# Side-chain replacements in a minibinder against YcfH

The target is the putative metal-dependent hydrolase YcfH from an uncultured bacterium.

Target sequence: MAENANEKSYVAIGEIGIDGYWSREFIEEQSLVFQKQIEIAASLSLPVIIHSRDANEEIFTVLDKTKHLGIEGVFHAFSGSLETYKRIRSYGNFLVGIGGVVTYKNSKLPGTLAGIPIEHILLETDAPWLTPVPYRGKRNEPSYIHHIAAKVAETKGCSINEVAEMTTENAIKLFRLKI

Starting binder sequence: MSEEDNSDYPPFPRLDHIRVIALVEDEDSDDPNRPSYTVYRFSIPFKDVSSPEDLRKKIREKIEELAQ

Here is the predicted structure of the unmutated complex.
Amino acid sequence: MAENANEKSYVAIGEIGIDGYWSREFIEEQSLVFQKQIEIAASLSLPVIIHSRDANEEIFTVLDKTKHLGIEGVFHAFSGSLETYKRIRSYGNFLVGIGGVVTYKNSKLPGTLAGIPIEHILLETDAPWLTPVPYRGKRNEPSYIHHIAAKVAETKGCSINEVAEMTTENAIKLFRLKI
Amino acid sequence: MSEEDNSDYPPFPRLDHIRVIALVEDEDSDDPNRPSYTVYRFSIPFKDVSSPEDLRKKIREKIEELAQ
Repeated sequence: MAENANEKSYVAIGEIGIDGYWSREFIEEQSLVFQKQIEIAASLSLPVIIHSRDANEEIFTVLDKTKHLGIEGVFHAFSGSLETYKRIRSYGNFLVGIGGVVTYKNSKLPGTLAGIPIEHILLETDAPWLTPVPYRGKRNEPSYIHHIAAKVAETKGCSINEVAEMTTENAIKLFRLKI
Repeated sequence: MSEEDNSDYPPFPRLDHIRVIALVEDEDSDDPNRPSYTVYRFSIPFKDVSSPEDLRKKIREKIEELAQ
């Protein structure tokens, strides 16, 4: 049985990672903390949600050091190349999170998605990875998710409902969410 | 909607905290095949954690506090 902090809760360590966009002054410190948080997630058998912005090389350096731990998770707000996706997959069961950038007029992400199996894609909102699941106490975003799902469906040549069902199944498998 | 009052989940990057996202299944979900969830985001200072099991306990306590 996967670990669960409470009977009705599912937990990820995240967002963790490295951000080189705002400042590179503390990149080394971010790398050390990122590695420590991966090790903590591994010791708890929890997945991770990884943030990388202008820092893929530094992220991969840490993942090289921690590959033996068998950690799983998702690269949040993925907008990289197909080559970057293939590199991510070499580290284990890491999915890519696809958010609103996929809908941007000049985004190259739809072209990249053509080469990424739907089984490795999660859709992203302000909530983590559960789509199209509604939630209480938070803002409702079904129209936002619909636009993301529609663009993914166009790229994959399938229906919006198929995207929603498959990406939900992906999230359930990764985070071991109750159905 | 603004998350300005979310002091328990400081902006990334944060070098002195462990960041946590929890999905808590709502008690009154009407469809067991499509349960609804409330999402909580919080962090725990590294200085407050003595072991992985201490962290697990603190995560559980925080979820119970937030889900009241």

All structures and binding effects described here come from computation rather than experiment.

## R56Y

The starting binder is the first reference, the design against which a mutant is judged. Its helical Arg56 lies against target Leu44 and hydrogen-bonds to that residue's backbone. With R56Y, the binder's predicted hold on the target loosens. Tyrosine only grazes target Leu44 and Leu46, and the binder shifts, suggesting that a rigid ring fits here less well than a flexible chain.

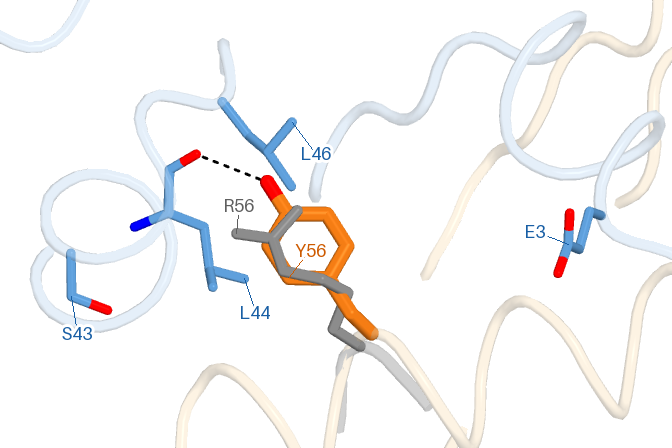
R56Y, with the old side chain in gray, the new one in orange, and target Glu3, Ser43, Leu44 and Leu46 in blue. In every panel, a dashed line is a polar contact in that particular model; the text counts only contacts that most of the models share.

## A22D

Ala22, in the binder's first strand, lightly contacts target Tyr10 and Val11. A22D is predicted to weaken binding. Aspartate meets target Val11 and hydrogen-bonds to Ser9, which loses its contact with binder Val24. Partly burying a charge may cost more than the new bond repays.

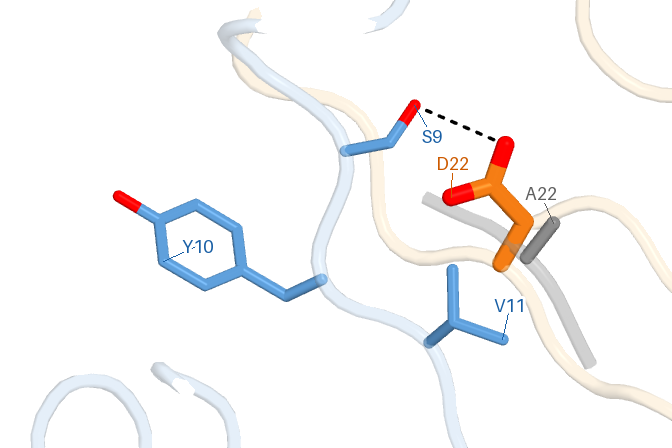
A22D beside target Ser9, Tyr10 and Val11.

## R34Y

Binder loop residue Arg34 has no lasting contact with the target. Given R34Y, the mutant is expected to surpass the reference in binding, and it becomes the new reference. Tyrosine hydrogen-bonds to target Glu165, plausibly anchoring the loop, while binder Arg19 gains a backbone hydrogen bond to target Gln37.

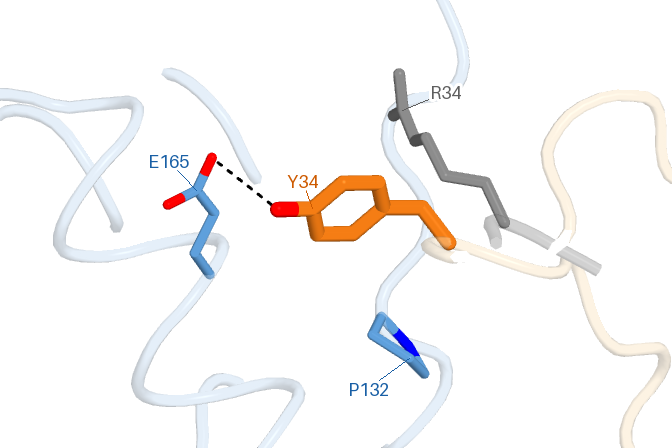
R34Y with target Pro132 and Glu165.

## R19Q+A22F

In the binder's first strand, Arg19 pairs backbones with target Gly14 and also bonds to Glu15 and Gln37. Binder Ala22 brushes target Tyr10 and Val11. With R19Q+A22F, the modelled hold loosens greatly. Glutamine keeps only the Gly14 pairing, phenylalanine presses on target Val11, and binder Val20 loses its backbone bond to Gly14. The bulky ring may disturb the paired strands, though either replacement could be responsible.

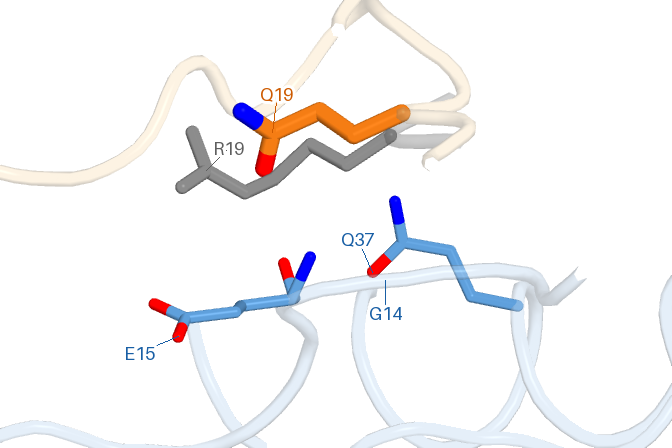
R19Q with target Gly14, Glu15 and Gln37.

## R14N+L55K

The binder's loop residue Arg14 grazes target Val33, and its helical Leu55 rests on target Leu44. The predicted effect of R14N+L55K is to weaken binding sharply. The mutant cannot be placed reliably on the target, so its contacts are unknown. A charge introduced into a hydrophobic contact is a likely cause, but R14N may contribute.

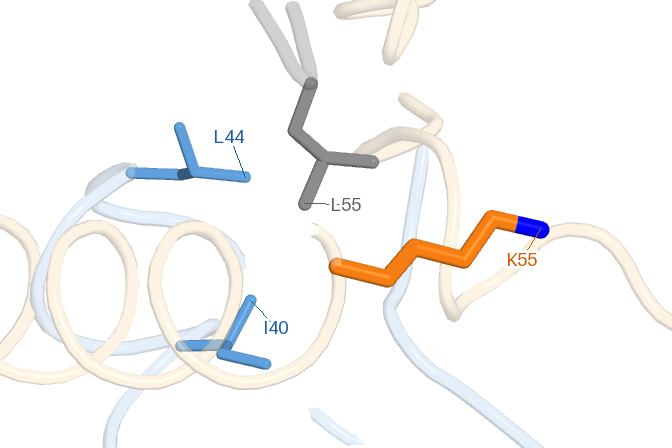
L55K, with the mutant overlaid on the reference pose, near target Ile40 and Leu44.

## A22S+L23F

Binder Ala22 skims target Tyr10 and Val11, while its neighbor Leu23 pairs backbones with Tyr10 and lies against Tyr10 and Leu130. Given A22S+L23F, the mutant is expected to bind about as well as the reference, which stays. Serine remains a marginal contact. Phenylalanine keeps the pairing and meets target Tyr10, Ile49, Trp129 and Phe175, yet the wider contact brings the pair no evident gain.

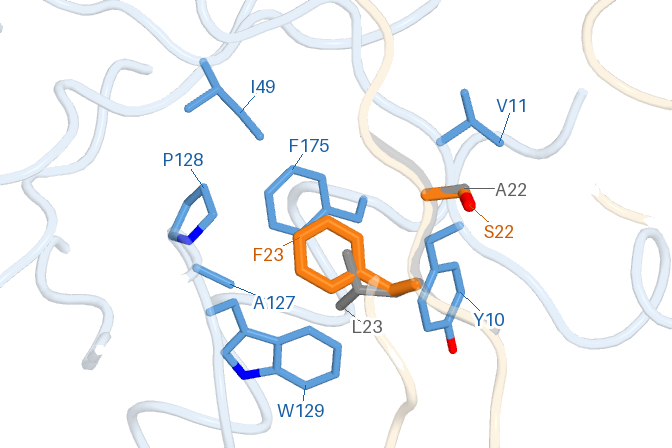
A22S+L23F among target residues including Tyr10, Val11, Ile49, Trp129 and Phe175.

## L23F+P52I

Binder Leu23 contacts target Tyr10 and Leu130, and Pro52, in the binder's helix, sits against target Ser43. With L23F+P52I, the predicted hold tightens, and both replacements join the reference. Phenylalanine keeps the backbone pairing and nestles against target Tyr10 and Phe175, while isoleucine stays on Ser43. Since L23F brings no gain alongside A22S, either isoleucine supplies the benefit here or serine masks a benefit of the aromatic packing.

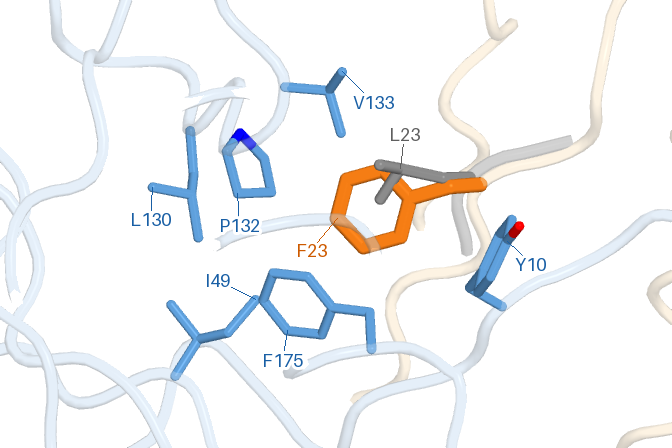
L23F with target Tyr10, Ile49, Leu130, Pro132, Val133 and Phe175.

## F12E+L15V

In a binder loop, Phe12 covers target Glu15 through Asp19 and His51, and Leu15 meets target Glu29, Gln30 and Val33. F12E+L15V leaves computed binding about as it is, and is not kept. Glutamate finds no stable partner, valine only brushes Val33, and the binder shifts. A new salt bridge between binder Asp16 and target Lys36 may offset the lost packing.

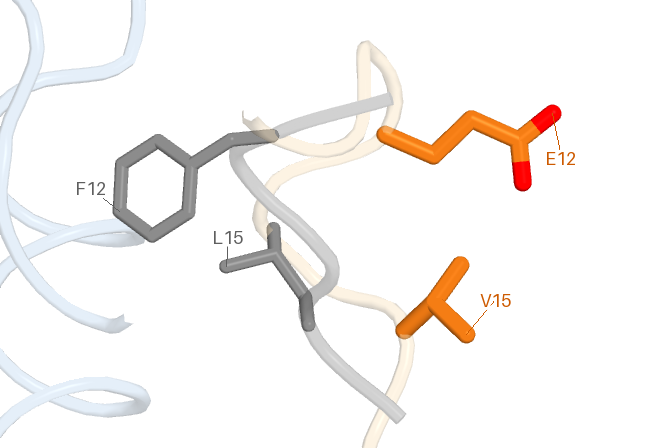
F12E+L15V, with the old binder overlaid on the new pose and no target residue close enough to draw.

## R19H

Binder Arg19 hydrogen-bonds with target Gly14, Glu15 and Gln37. Given R19H, the mutant is expected to roughly equal the reference in binding, so arginine stays. Histidine preserves the Gly14 and Gln37 bonds and packs against Gly14. That packing may compensate for losing the Glu15 bond, along with the bonds from binder Tyr9 to the same segment.

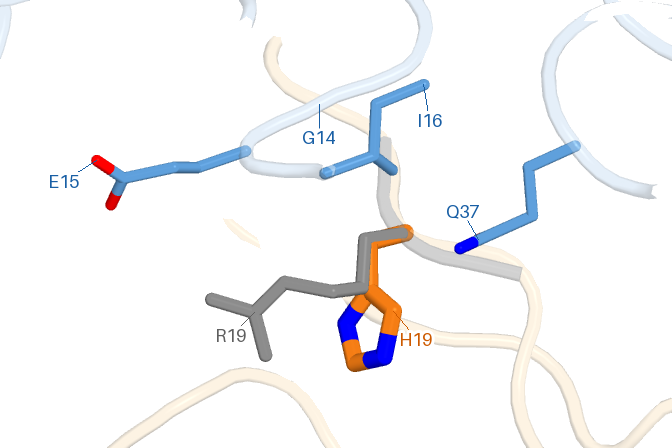
R19H with target Gly14, Glu15, Ile16 and Gln37.

## P35N

Pro35, in a binder loop, just reaches target Arg136 and Ile172. With P35N, the predicted hold is essentially unchanged, and the reference stands. Asparagine makes only glancing contact with Arg136, consistent with a peripheral side chain.

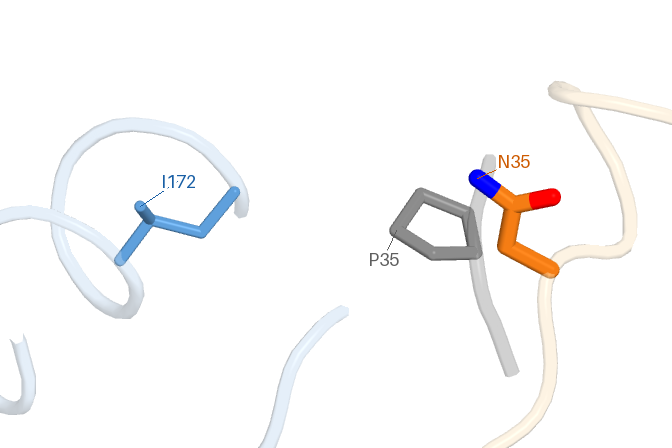
P35N near target Ile172.

## I63V

Ile63, in the binder's helix, leans on target Ala5 and Asn6. I63V is predicted to leave binding much as it is, and is not adopted. The smaller valine makes only light contacts, and binder Arg60 leaves target Asn6 and Ile179. New packing elsewhere, including binder Ala67 on target Ala5, may balance these losses.

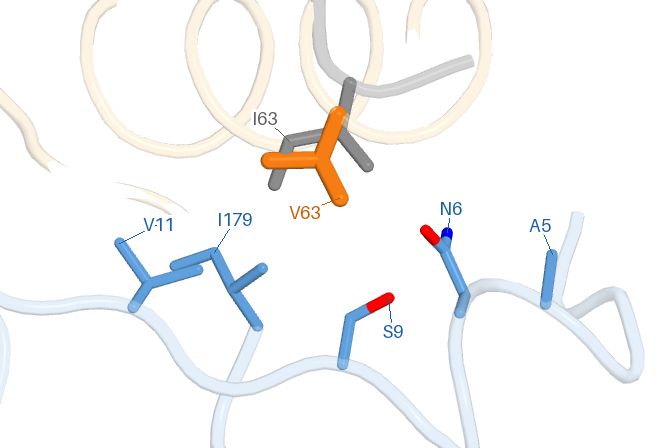
I63V with target Ala5, Asn6, Ser9, Val11 and Ile179.

## H17S+R56Q

Binder strand residue His17 grazes target Gln37. Binder Arg56 now bonds to the backbone of target Ser43 and lies against Leu44 and Ile179. Given H17S+R56Q, expected binding roughly matches the reference, which is retained. The binder shifts, with serine still near Gln37 and glutamine keeping only the Leu44 contact. Set beside R56Y, this suggests that packing against Leu44 matters more than the charge or the hydrogen bond.

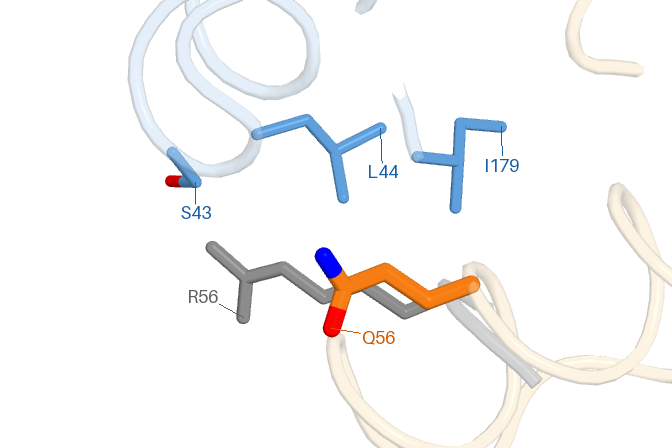
R56Q with target Ser43, Leu44 and Ile179.

## E64R

Glu64, in the binder's helix, hydrogen-bonds to target Asn6. With E64R, the modelled hold is about the same, and glutamate stays. Arginine merely skims target Ala2 and Asn6. The lost bond is probably worth little, as is common where water competes for polar groups.

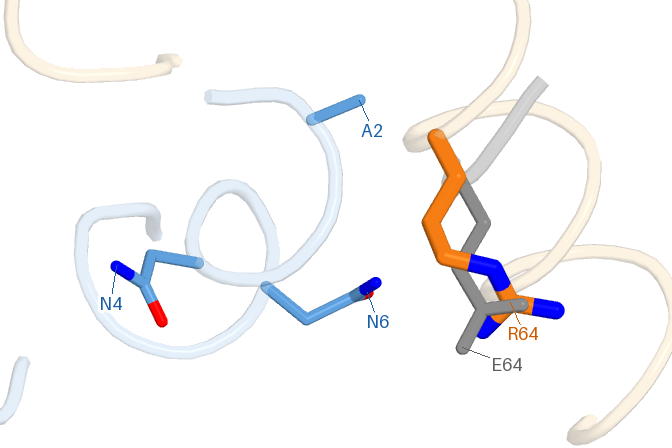
E64R with target Ala2, Asn4 and Asn6.

## I21L+I59V

Binder strand residue Ile21 pairs backbones with target Ala12 and rests on Gly14, while the binder's helical Ile59 contacts target Ile179. The computed effect of I21L+I59V is to weaken binding. Both positions keep their contacts, and leucine adds target Glu15 and Ile49, but the binder shifts and its Phe12 leaves target Glu15 through Gly17. The strand may prefer β-branched isoleucine, although the two replacements cannot be separated.

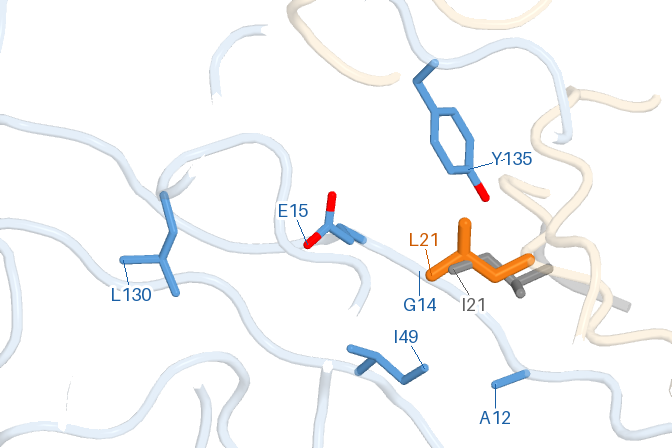
I21L with target Ala12, Gly14, Glu15, Ile49, Leu130 and Tyr135.

## M1F+P10G

Met1 and Pro10, in the binder's N-terminal loop, make no persistent target contact. Given M1F+P10G, the mutant is expected to bind better than the reference, and it takes over that role. Neither new residue settles on the target, so their contacts do not explain the gain. The effect may be indirect, since binder Tyr9 gains packing against target Gly14, and binder Phe23 against target Leu130.

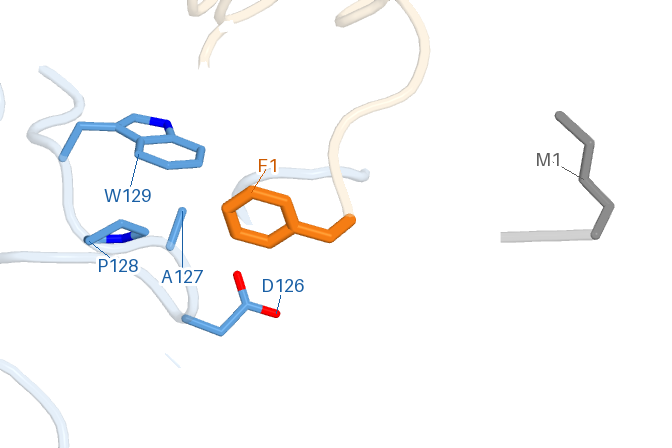
M1F, with the old binder overlaid on the new pose, near target Asp126, Ala127, Pro128 and Trp129.

## L15E+Y37F

Binder Leu15 lies against target Glu29, Gln30 and Val33, and Tyr37, in the binder's second strand, meets target Tyr10. With L15E+Y37F, the predicted hold loosens. Phenylalanine keeps Tyr10 and adds target Pro134, but glutamate hardly reaches target Val33 and Lys36. The binder shifts, and its Tyr9 loses target Gly14 and Glu15. Because valine at position 15 is tolerated alongside F12E, a negative charge near target Glu29 is a plausible cause, though Y37F may share the blame.

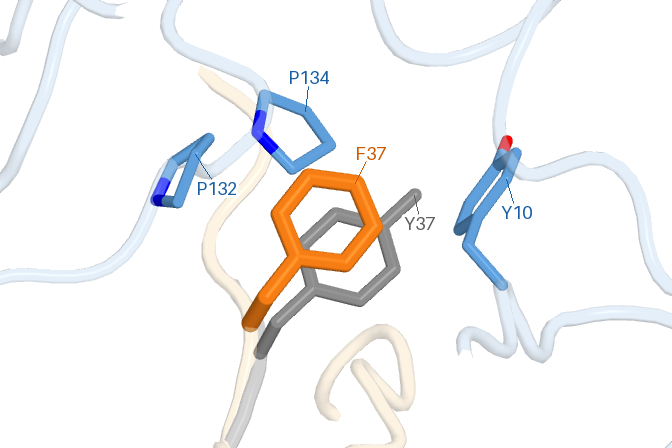
Y37F with target Tyr10, Pro132 and Pro134.

## I21T+R60S

Binder Ile21 pairs with target Ala12 and contacts Gly14 and Ile49, while the binder's helical Arg60 packs and hydrogen-bonds with target Asn6. I21T+R60S is predicted to weaken binding. Threonine keeps Ala12 and Ile49 and adds hydrogen bonding to Gly14, whereas serine only brushes target Asn6 and Ile179. Other mutants lose the Arg60 contacts without penalty, so suspicion falls, without proof, on the polar side chain at position 21.

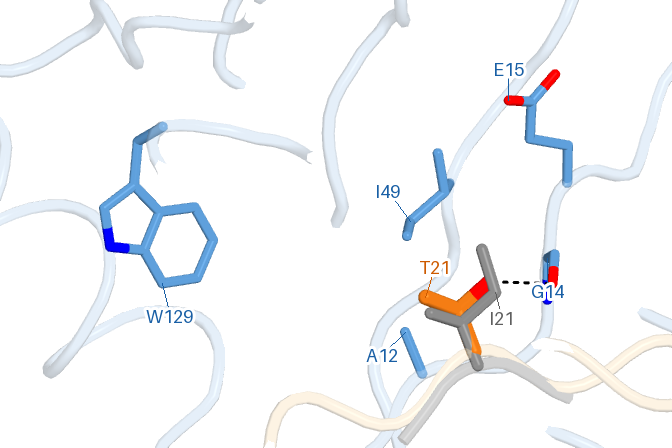
I21T with target Ala12, Gly14, Glu15, Ile49 and Trp129.

## The resulting design

The best design is M1F+P10G+L23F+R34Y+P52I, predicted to bind far better than the starting binder, with a confidently modelled interface.

Final binder sequence: FSEEDNSDYGPFPRLDHIRVIAFVEDEDSDDPNYPSYTVYRFSIPFKDVSSIEDLRKKIREKIEELAQ

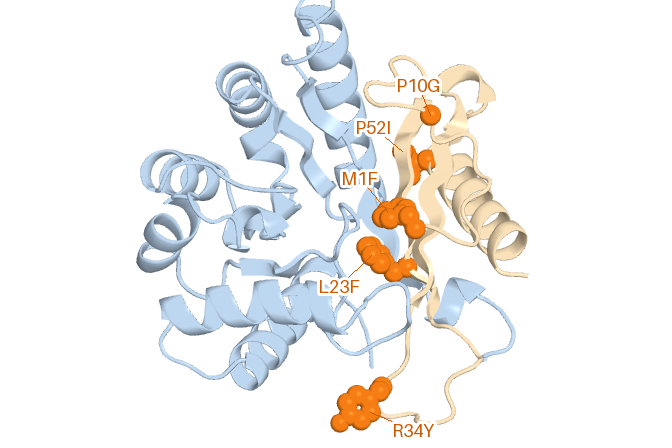
The final complex, with the target in pale blue, the binder in pale orange and the side chains that differ from the start as orange spheres.

## What this target wants from a binder

The predictions favor a binder strand, from position 19 to 25, whose backbone pairs with target Gly14, Ala12, Tyr10 and Lys8. Along it they favor arginine or histidine at 19, isoleucine at 21 and a small, uncharged residue at 22. Phenylalanine at 23, against target Tyr10, is favored together with isoleucine at 52.

The binder's helix appears to need nonpolar packing against target Ser43 and Leu44, supplied by Ile52, Leu55 and a flexible chain at 56. In the binder's loops, tyrosine is favored over arginine at 34, although in the final model its contact is a backbone hydrogen bond to target Arg136 rather than the Glu165 bond. Phe1 with Gly10 is also favored, for unclear reasons. Binder positions 35, 63 and 64 tolerate the replacements tried.

The predictions disfavor aspartate at binder position 22 and tyrosine at 56. On the weaker evidence of paired replacements, they also disfavor lysine at 55, glutamate at 15, leucine or threonine at 21, and glutamine at 19 with phenylalanine at 22.